The target is a protein-tyrosine-phosphatase from Idiomarina.

Target sequence: MFDKILIICTGNICRSPIAEQLLQQARPDKHISSAGIATDAAKLSGHDIDKTAREVAEATGVNLQSHSARQADRHLIADHDLVLVLEQKQKEILSQRYPEARGKIMLLGQWQAGGKDIADPYKKSKDFHQQVLGELEQATTLWAERL

Starting nanobody binder, numbered sequentially along the chain: QVQLVESGGGLVQAGDSLRLSCAASGRFFSLYSMGWFRQALGKEREFVAVIRRIGGRTYYTDSVKGRFTISRDNAKNTVYLQMNSLKPEDTAVYYCARLDPGFLGPTPEPSDADYWGQGTQVTVSS

This is the structural model for those sequences.
């Protein structure tokens, strides 16, 4: 049913690129991509996955490919069947900015206890990155079952 | 609902080998890490081996390292435990478990499992 899935967080360096690769590995038959709401404003365009986020993920055996952070725009969102965001606030922002896409924007954490935000670990401890990684793995597994 | 069914247990002599199998129902077997636990009479259920969903990394409790091998066949929805050089201390009911996808460590606790099999008895006589 859903074929092209776009995962969006704030910067596209900590959460959405890892979730993209986890979901892509779980569903190799799908086309999974990622972007950020504020990548350009944060001057992160072209950056790879955050070093701490990568170290934490790879320590668990997850193999992460190189990544180039990019800003979400109207054309990218229009090109995808489903848009998954990390936080309710991001859902609200994108729904206001792109009202035509409102019906296809959902939480990555949708299937946990009535919907769950997955917090931004940027510049936080390795322990916090580990907690967020576990949440990303759980959320992407539940989505993989439903796609 | 997921059902896990173990088989391959039995009575053997010390030094023998056994291969346990665990058949899982459902279409999403490959998305989950799988483990083997065991429970000896009068003791708590304890971790034996785990195989991760991504990369296929395996981890073992210290007392079975080098003797037991966990493996999986995603096409058959089956996880295996090859048990070599069995000792009387290995006598237990062996349980297959599907692990919560949020668990990331090498040594799961029983509370990290979301589904259990009914168990298969392994008895190793001296």
């Amino acid at each position: 049913m859903f074929d092209k899935i776009l995962i969006i967080c704030t910067g596209n360096i900590c959460r959405s690129p890892i979730a993209e690769q986890l979901l892509q590995q779980a569903r190799p038959d799908k086309h999974i991509s990622s972007a950020g709401i504020a990548t350009d404003a944060a001057k992160l365009s072209g950056h790879d996955i955050d070093k701490t986020a990568r170290e934490v993920a790879e320590a668990t055996g997850v193999n992460l490919q190189s990544h180039s952070a990019r800003q979400a725009d109207r054309h990218l969102i229009a090109d995808h069947d489903l848009v998954l965001v990390l936080e309710q606030k991001q859902k609200e922002i994108l729904s206001q900015r792109y009202p035509e896409a409102r019906g296809k924007i959902m939480l990555l954490g949708q299937w946990q206890a009535g919907g769950k935000d997955i917090a931004d670990p940027y510049k936080k401890s390795k322990d916090f990155h580990q907690q967020v990684l576990g949440e990303l793995e759980q959320a992407t597994t539940l989505w993989a079952e439903r796609l | 609902q997921v059902q896990l069914v173990e088989s391959g247990g039995g009575l053997v002599q010390a030094g023998d080998s056994l291969r346990l199998s665990c058949a899982a129902s459902g279409r999403f077997f490959s998305l989950y890490s799988m483990g083997w636990f065991r429970q000896a009479l009068g003791k708590e259920r304890e971790f034996v081996a785990v195989i991760r969903r991504i990369g296929g990394r395996t981890y073992y409790t210290d007392s079975v390292k080098g003797r037991f091998t966990i493996s999986r066949d995603n096409a058959k929805n089956t996880v295996y435990l090859q048990m070599n050089s069995l000792k009387p201390e290995d006598t237990a009911v062996y349980y297959c478990a599907r692990l919560d996808p949020g668990f990331l460590g090498p040594t799961p606790e029983p509370s990290d499992a979301d589904y259990w099999g009914q168990g298969t008895q392994v008895t190793v006589s001296s």

All structures and changes in binding described here are computational predictions, and none has been confirmed by measurement.

The first variant is F28P/Y32I, in the binder's CDR1. Both original rings lie against the target's E145, and Y32 also hydrogen-bonds to it and touches T141. F28P/Y32I is predicted to weaken binding greatly. The variant cannot be placed reliably on the target. Losing both aromatic rings and the tyrosine hydroxyl is a plausible cause, though proline may also distort the loop.

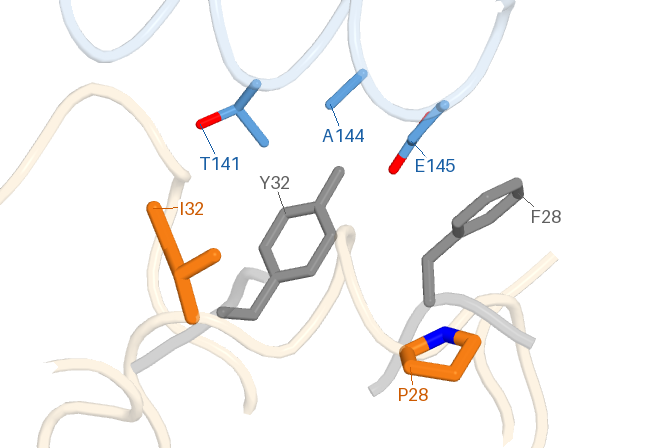
F28P/Y32I laid onto the parent's pose near target T141, A144 and E145, with old side chains gray, new ones orange and target residues blue. Each close-up shows one of several predicted models, with close polar atoms joined by dashes; the description keeps to bonds found in a majority of the models.

In R57L/D100V, the CDR2 arginine being replaced touches the target's G61, and the CDR3 aspartate hydrogen-bonds to the target's Q138. The binder bearing this pair is predicted to engage the target more tightly than the starting design does, and it becomes the parent. L57 covers target T60 as well as G61, while V100 makes no lasting contact. The target's E137 loses touch with binder L104 but gains a salt bridge from R52 and a backbone hydrogen bond from G102. Leucine may suit the uncharged patch, and removing aspartate may ease the approach to an acidic surface, but either substitution could be responsible.

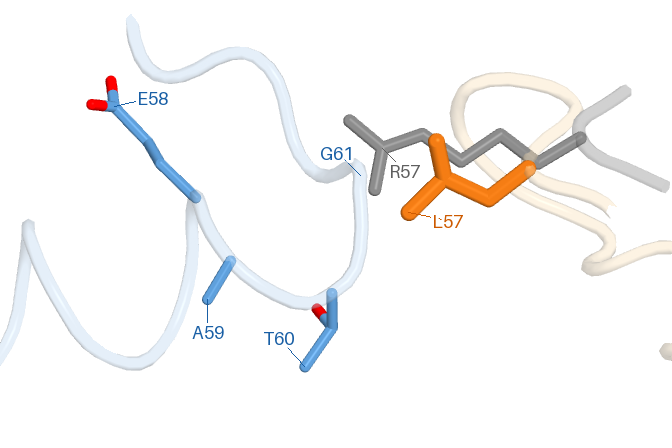
R57L beside target residues E58, A59, T60 and G61.

R52I/L57V changes CDR2. R52 forms a salt bridge with the target's E137 and both touches T60 and hydrogen-bonds to its backbone, while L57 rests on target T60 and G61. The variant shows much poorer predicted binding. I52 no longer engages the target, V57 keeps only T60, and the bond from binder G102 to E137 disappears. Isoleucine cannot supply arginine's charge or hydrogen bonds, which probably matters, although the shorter valine may contribute.

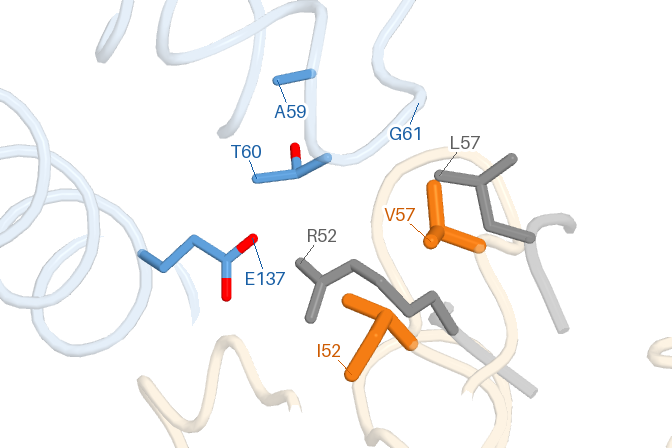
R52I/L57V with target A59, T60, G61 and E137.

L104D alters a CDR3 leucine that sits against the target's T60, L133 and G134. This substitution is predicted to weaken binding. D104 makes no stable contact, and binder R52 and R53 both lose their salt bridges to target E137. A carboxylate is likely a poor match for a largely nonpolar patch next to a glutamate, and the leucine may also help hold the neighboring interactions in place.

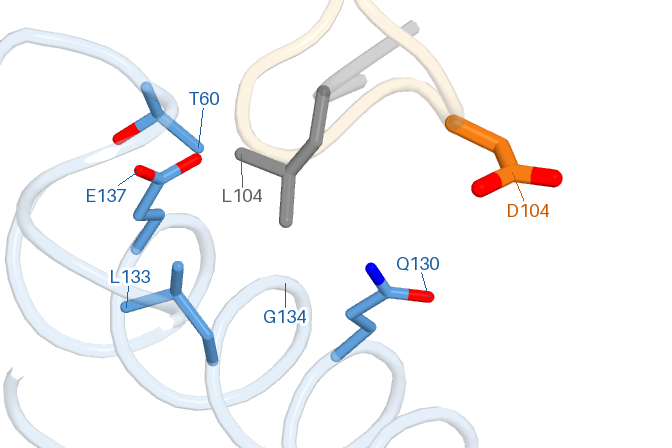
L104D near target T60, Q130, L133, G134 and E137.

R53S/Y59F/L104M replaces that leucine again, along with R53, which forms a salt bridge with the target's E137, and Y59, which only grazes the target's A59. This binder is expected to engage the target less tightly than the parent does. None of the new side chains holds a contact, and binder L57 comes away from target T60. Serine is probably too short to reach E137, and flexible methionine may not seat as leucine does, but their effects cannot be separated.

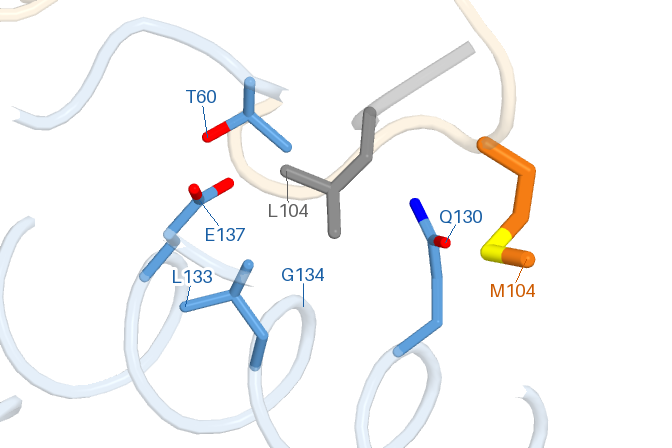
L104M near target T60, Q130, L133, G134 and E137.

Y32N changes only the CDR1 tyrosine, which leans on the target's T141 and hydrogen-bonds to E145. The variant shows sharply reduced binding in the prediction. No dependable bound arrangement emerges. Asparagine can form hydrogen bonds, but it is much shorter and has no ring, so the position appears to need tyrosine's reach and surface as well as its polarity.

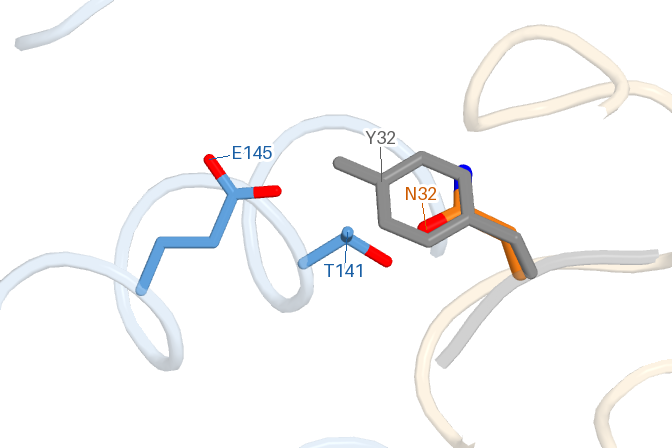
Y32N beside target T141 and E145.

R52M/R53K/G102P changes the binder residues gathered around the target's E137. Both arginines form salt bridges with it, G102 bonds to it through the backbone, and R52 also holds target T60. The combination is predicted to weaken binding severely. K53 keeps a salt bridge and hydrogen-bonds to target T141, and P102 touches target G134 and Q138, but M52 is disengaged and binder L31 leaves T141. Methionine has no charge and proline has no backbone NH to donate, so the new contacts may not repay the polar ones lost.

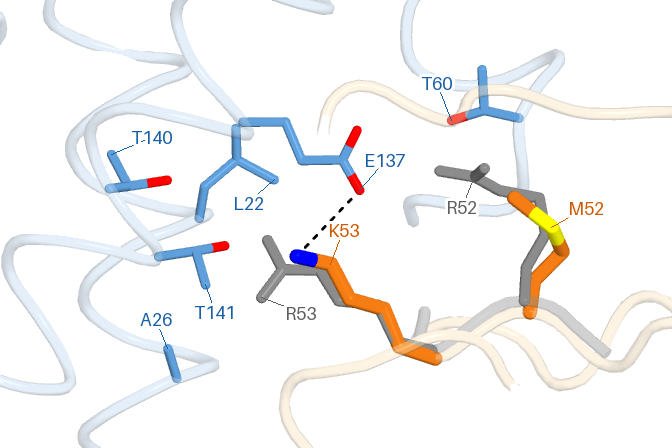
R52M and R53K among target L22, A26, T60, E137 and T141.

F28Q/L31M/R52H spans CDR1 and CDR2. In the parent, F28 touches the target's E145, L31 lies against A26 and T141, and R52 links T60 and E137. The resulting binder is predicted to engage the target far less tightly than the parent does. Its position on the target is too uncertain to read contacts from. Histidine is shorter than arginine and mostly neutral, and glutamine lacks phenylalanine's ring, so there is more than one possible cause.

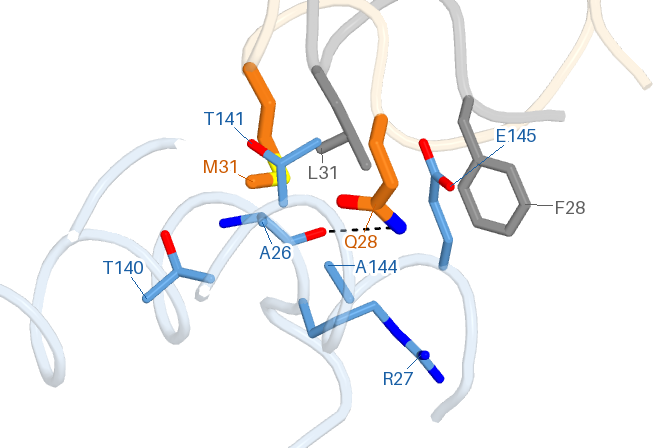
F28Q and L31M near target A26, T141, A144 and E145.

G55S adds a small side chain to a CDR2 glycine that just brushes the target's G61. The variant shows improved predicted binding and is carried forward as the parent. S55 settles against G61 and hydrogen-bonds to the backbone of target T60, while binder R52 gives up its own bond to that backbone and binder I54 loses contact with target V62. Serine seems small enough to fit close to this loop, and it may also steady CDR2.

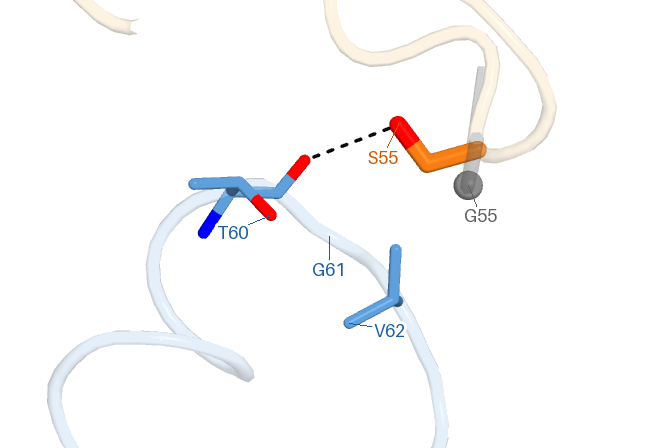
G55S beside target T60, G61 and V62.

S55E/L104A replaces the new serine, with its hold on the target's T60 and G61, and the leucine that now touches target Q130, L133 and G134. The pair is predicted to weaken binding greatly. E55 only skims target G61 and N63, A104 falls out of contact, and binder R52 and R53 lose their salt bridges to target E137. The same bridges vanish with L104D, which suggests that leucine supports them, although the larger, charged residue at 55 may do harm of its own.

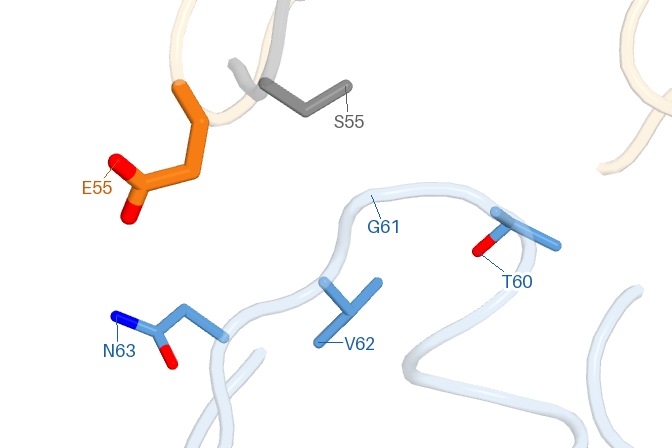
S55E near target T60, G61, V62 and N63.

In R52K/R53W/P101L, both outgoing arginines pair with the target's E137, R53 also hydrogen-bonds to T141, and the CDR3 proline rests on target Q138 and T141. The binder bearing these substitutions is expected to engage the target much less tightly than the parent does. No trustworthy complex is obtained. Lysine may not reproduce arginine's hydrogen-bonding geometry, and losing proline may loosen CDR3, but the result cannot be pinned on any one substitution.

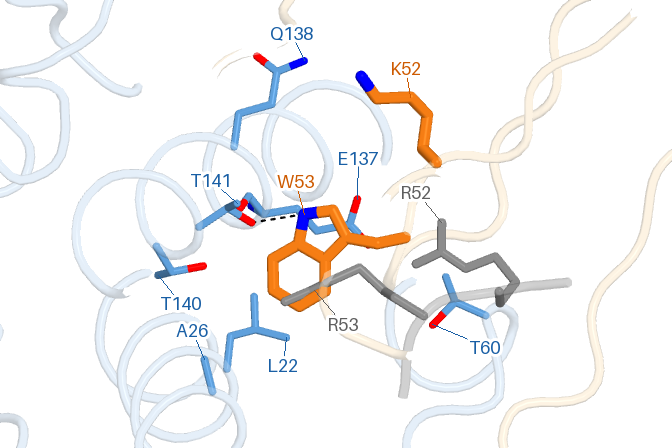
R52K and R53W among target A26, T60, E137, Q138 and T141.

F28H swaps the CDR1 ring lying against the target's E145 for a smaller, more polar one. The variant shows reduced predicted binding. H28 still touches E145, but binder L31 shifts from target T141 to A144, and the hydrogen bonds from binder S55 to target T60 and from G102 to E137 are lost. A larger nonpolar ring may set the angle of the whole binder, which would explain effects so far from position 28.

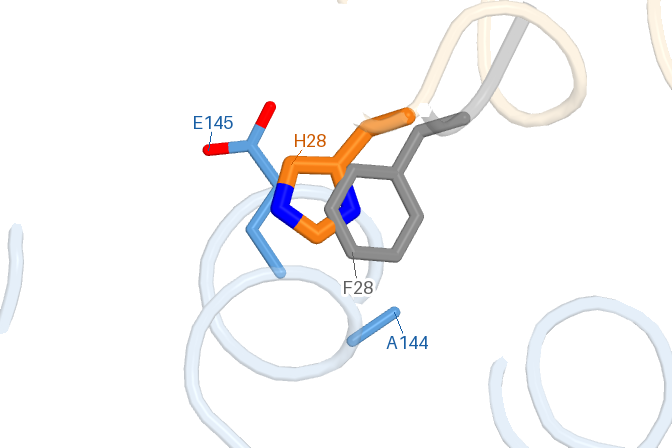
F28H beside target A144 and E145.

S55A/Y59W/G102I involves the serine bonded to the target's T60 backbone, the tyrosine at the fringe of target A59, and the glycine whose backbone bonds to target E137. Together these substitutions are predicted to weaken binding severely. The variant finds no well-defined place on the target. Alanine removes a hydroxyl and the other substitutions add bulk, so crowding is possible, especially where branched isoleucine replaces a glycine that lies close to the target helix.

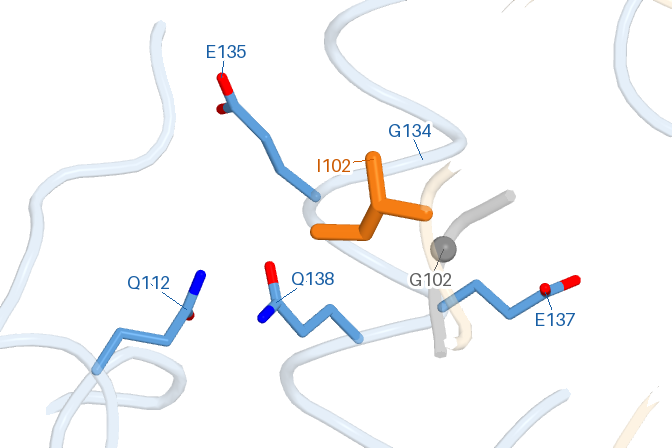
G102I laid onto the parent's pose near target G134, E135, E137 and Q138.

L57R restores the starting arginine in place of the leucine that touches the target's T60. This binder is predicted to engage the target less tightly than the parent does. R57 hydrogen-bonds to the backbone of target A59, but the leucine's contact with T60 is gone, as is the bond from binder S55 to T60. Nonpolar contact seems more useful here than the new hydrogen bond, which supports a role for leucine in the earlier gain from R57L/D100V.

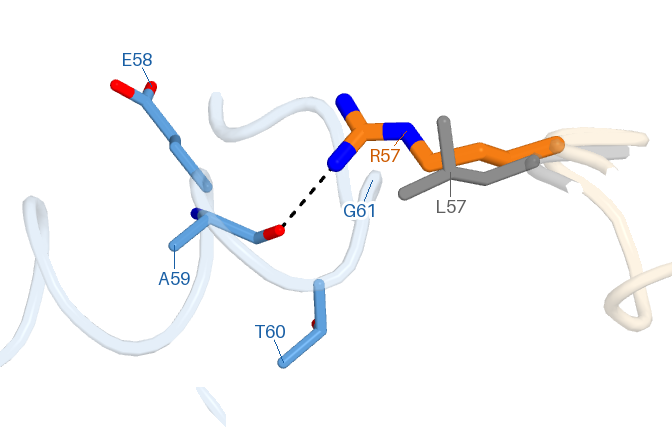
L57R beside target E58, A59, T60 and G61.

R53W/G56D/L99I replaces the arginine that pairs with the target's E137 and bonds to T141, plus a CDR2 glycine and a CDR3 leucine that have no regular target contact. The variant shows improved predicted binding and becomes the parent. W53 spreads across target Q25, A26 and E137 and hydrogen-bonds to E137, while D56 and I99 stay off the target. Binder R52 regains its bond to the T60 backbone and I54 returns to target V62, though the S55 and G102 hydrogen bonds and the contact of L31 with T141 are lost.

Tryptophan is the likeliest contributor, since it offers a broad surface and an NH for the glutamate, but the other substitutions could act through loop shape. Its presence in the unfavorable R52K/R53W/P101L variant suggests that it needs R52, P101 or both to remain.

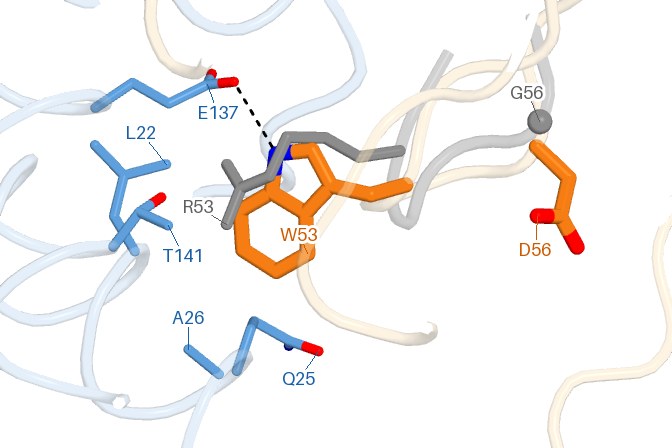
R53W and G56D, with target L22, Q25, A26, E137 and T141.

F28W/L57M changes the phenylalanine against the target's E145 and the leucine against its T60. The pair is predicted to leave binding about as it is, so the parent is kept. W28 retains E145, M57 extends over target A59, T60 and G61, binder L31 regains target T141, and S55 bonds to the G61 backbone. Both substitutions preserve the character of the side chain, which may explain why they are tolerated, but the added contacts bring no clear gain.

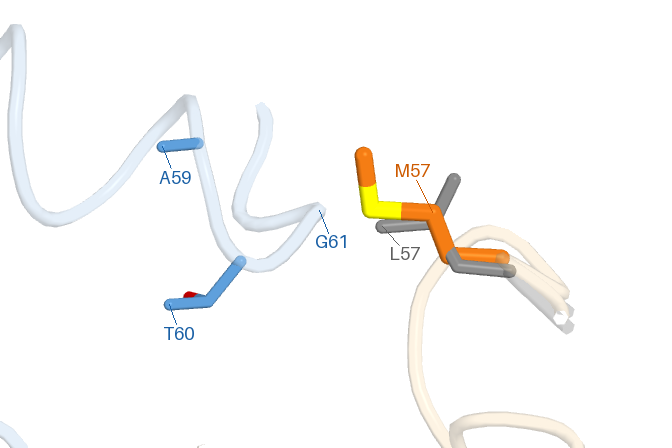
L57M beside target A59, T60 and G61.

F28Q/L31G removes the CDR1 ring that touches the target's E145 and the leucine that touches its A26. The binder bearing both is expected to engage the target far less tightly than the parent does. Q28 still reaches E145, while G31 has only a faint contact with target T141. CDR1 probably needs nonpolar bulk here, and glycine may also make the loop too flexible.

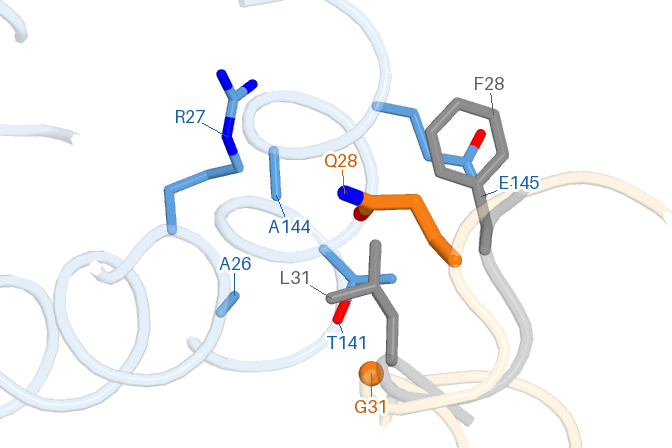
F28Q/L31G near target A26, T141, A144 and E145.

L31M changes only that leucine against the target's A26. The variant shows essentially unchanged predicted binding and is not carried forward. M31 keeps A26 and also reaches target A144 and E145. A nonpolar side chain of similar size appears sufficient, which points to F28Q or R52H as the likelier trouble in F28Q/L31M/R52H, though that variant had a different parent.

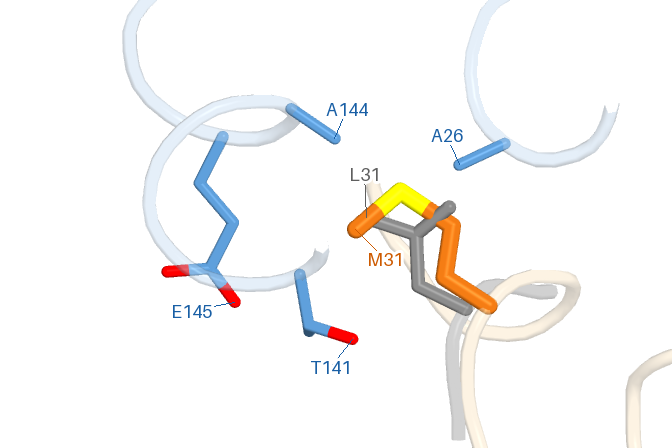
L31M near target A26, T141, A144 and E145.

The best design overall carries R53W/G55S/G56D/L57 in place of the starting residues at those CDR2 positions, together with L99I/D100V in CDR3. It is predicted to bind far better than the starting nanobody, with a confidently modelled interface.

Final sequence: QVQLVESGGGLVQAGDSLRLSCAASGRFFSLYSMGWFRQALGKEREFVAVIRWISDLTYYTDSVKGRFTISRDNAKNTVYLQMNSLKPEDTAVYYCARIVPGFLGPTPEPSDADYWGQGTQVTVSS

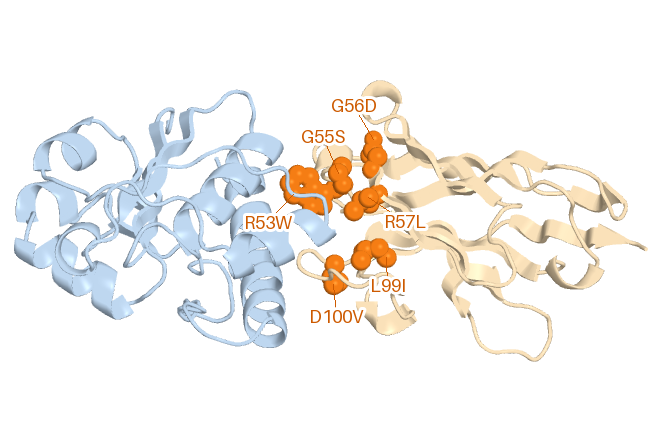
The final complex, with the target pale blue, the binder pale orange and the side chains that differ from the start shown as orange spheres.

The predictions favor a binder that combines a few well-placed polar groups with nonpolar cover of the target's helices and the loop beside T60. The target's E137 is best met by arginine at binder position 52, which also reaches the T60 backbone, and by tryptophan at 53, which extends onto Q25 and A26. Every variant that replaces R52 fares much worse, although none changes it alone. Near target T141 and E145, the predictions favor tyrosine at 32 and a large aromatic ring at 28, with leucine or methionine at 31 against A26.

Along the target's T60 to V62 stretch, the favored binder keeps I54, has a small serine at 55, and has leucine, or possibly methionine, at 57. In CDR3 it keeps P101 against target Q138 and T141, glycine at 102, and leucine at 104 against T60, L133 and G134. The predictions argue against charge at 57 or 104 and smaller, more polar residues at 28 or 32, and less certainly against glutamate at 55, glycine at 31 or bulk at 102. Extra contacts alone do not ensure tighter predicted binding, particularly when they displace the interactions around the target's E137.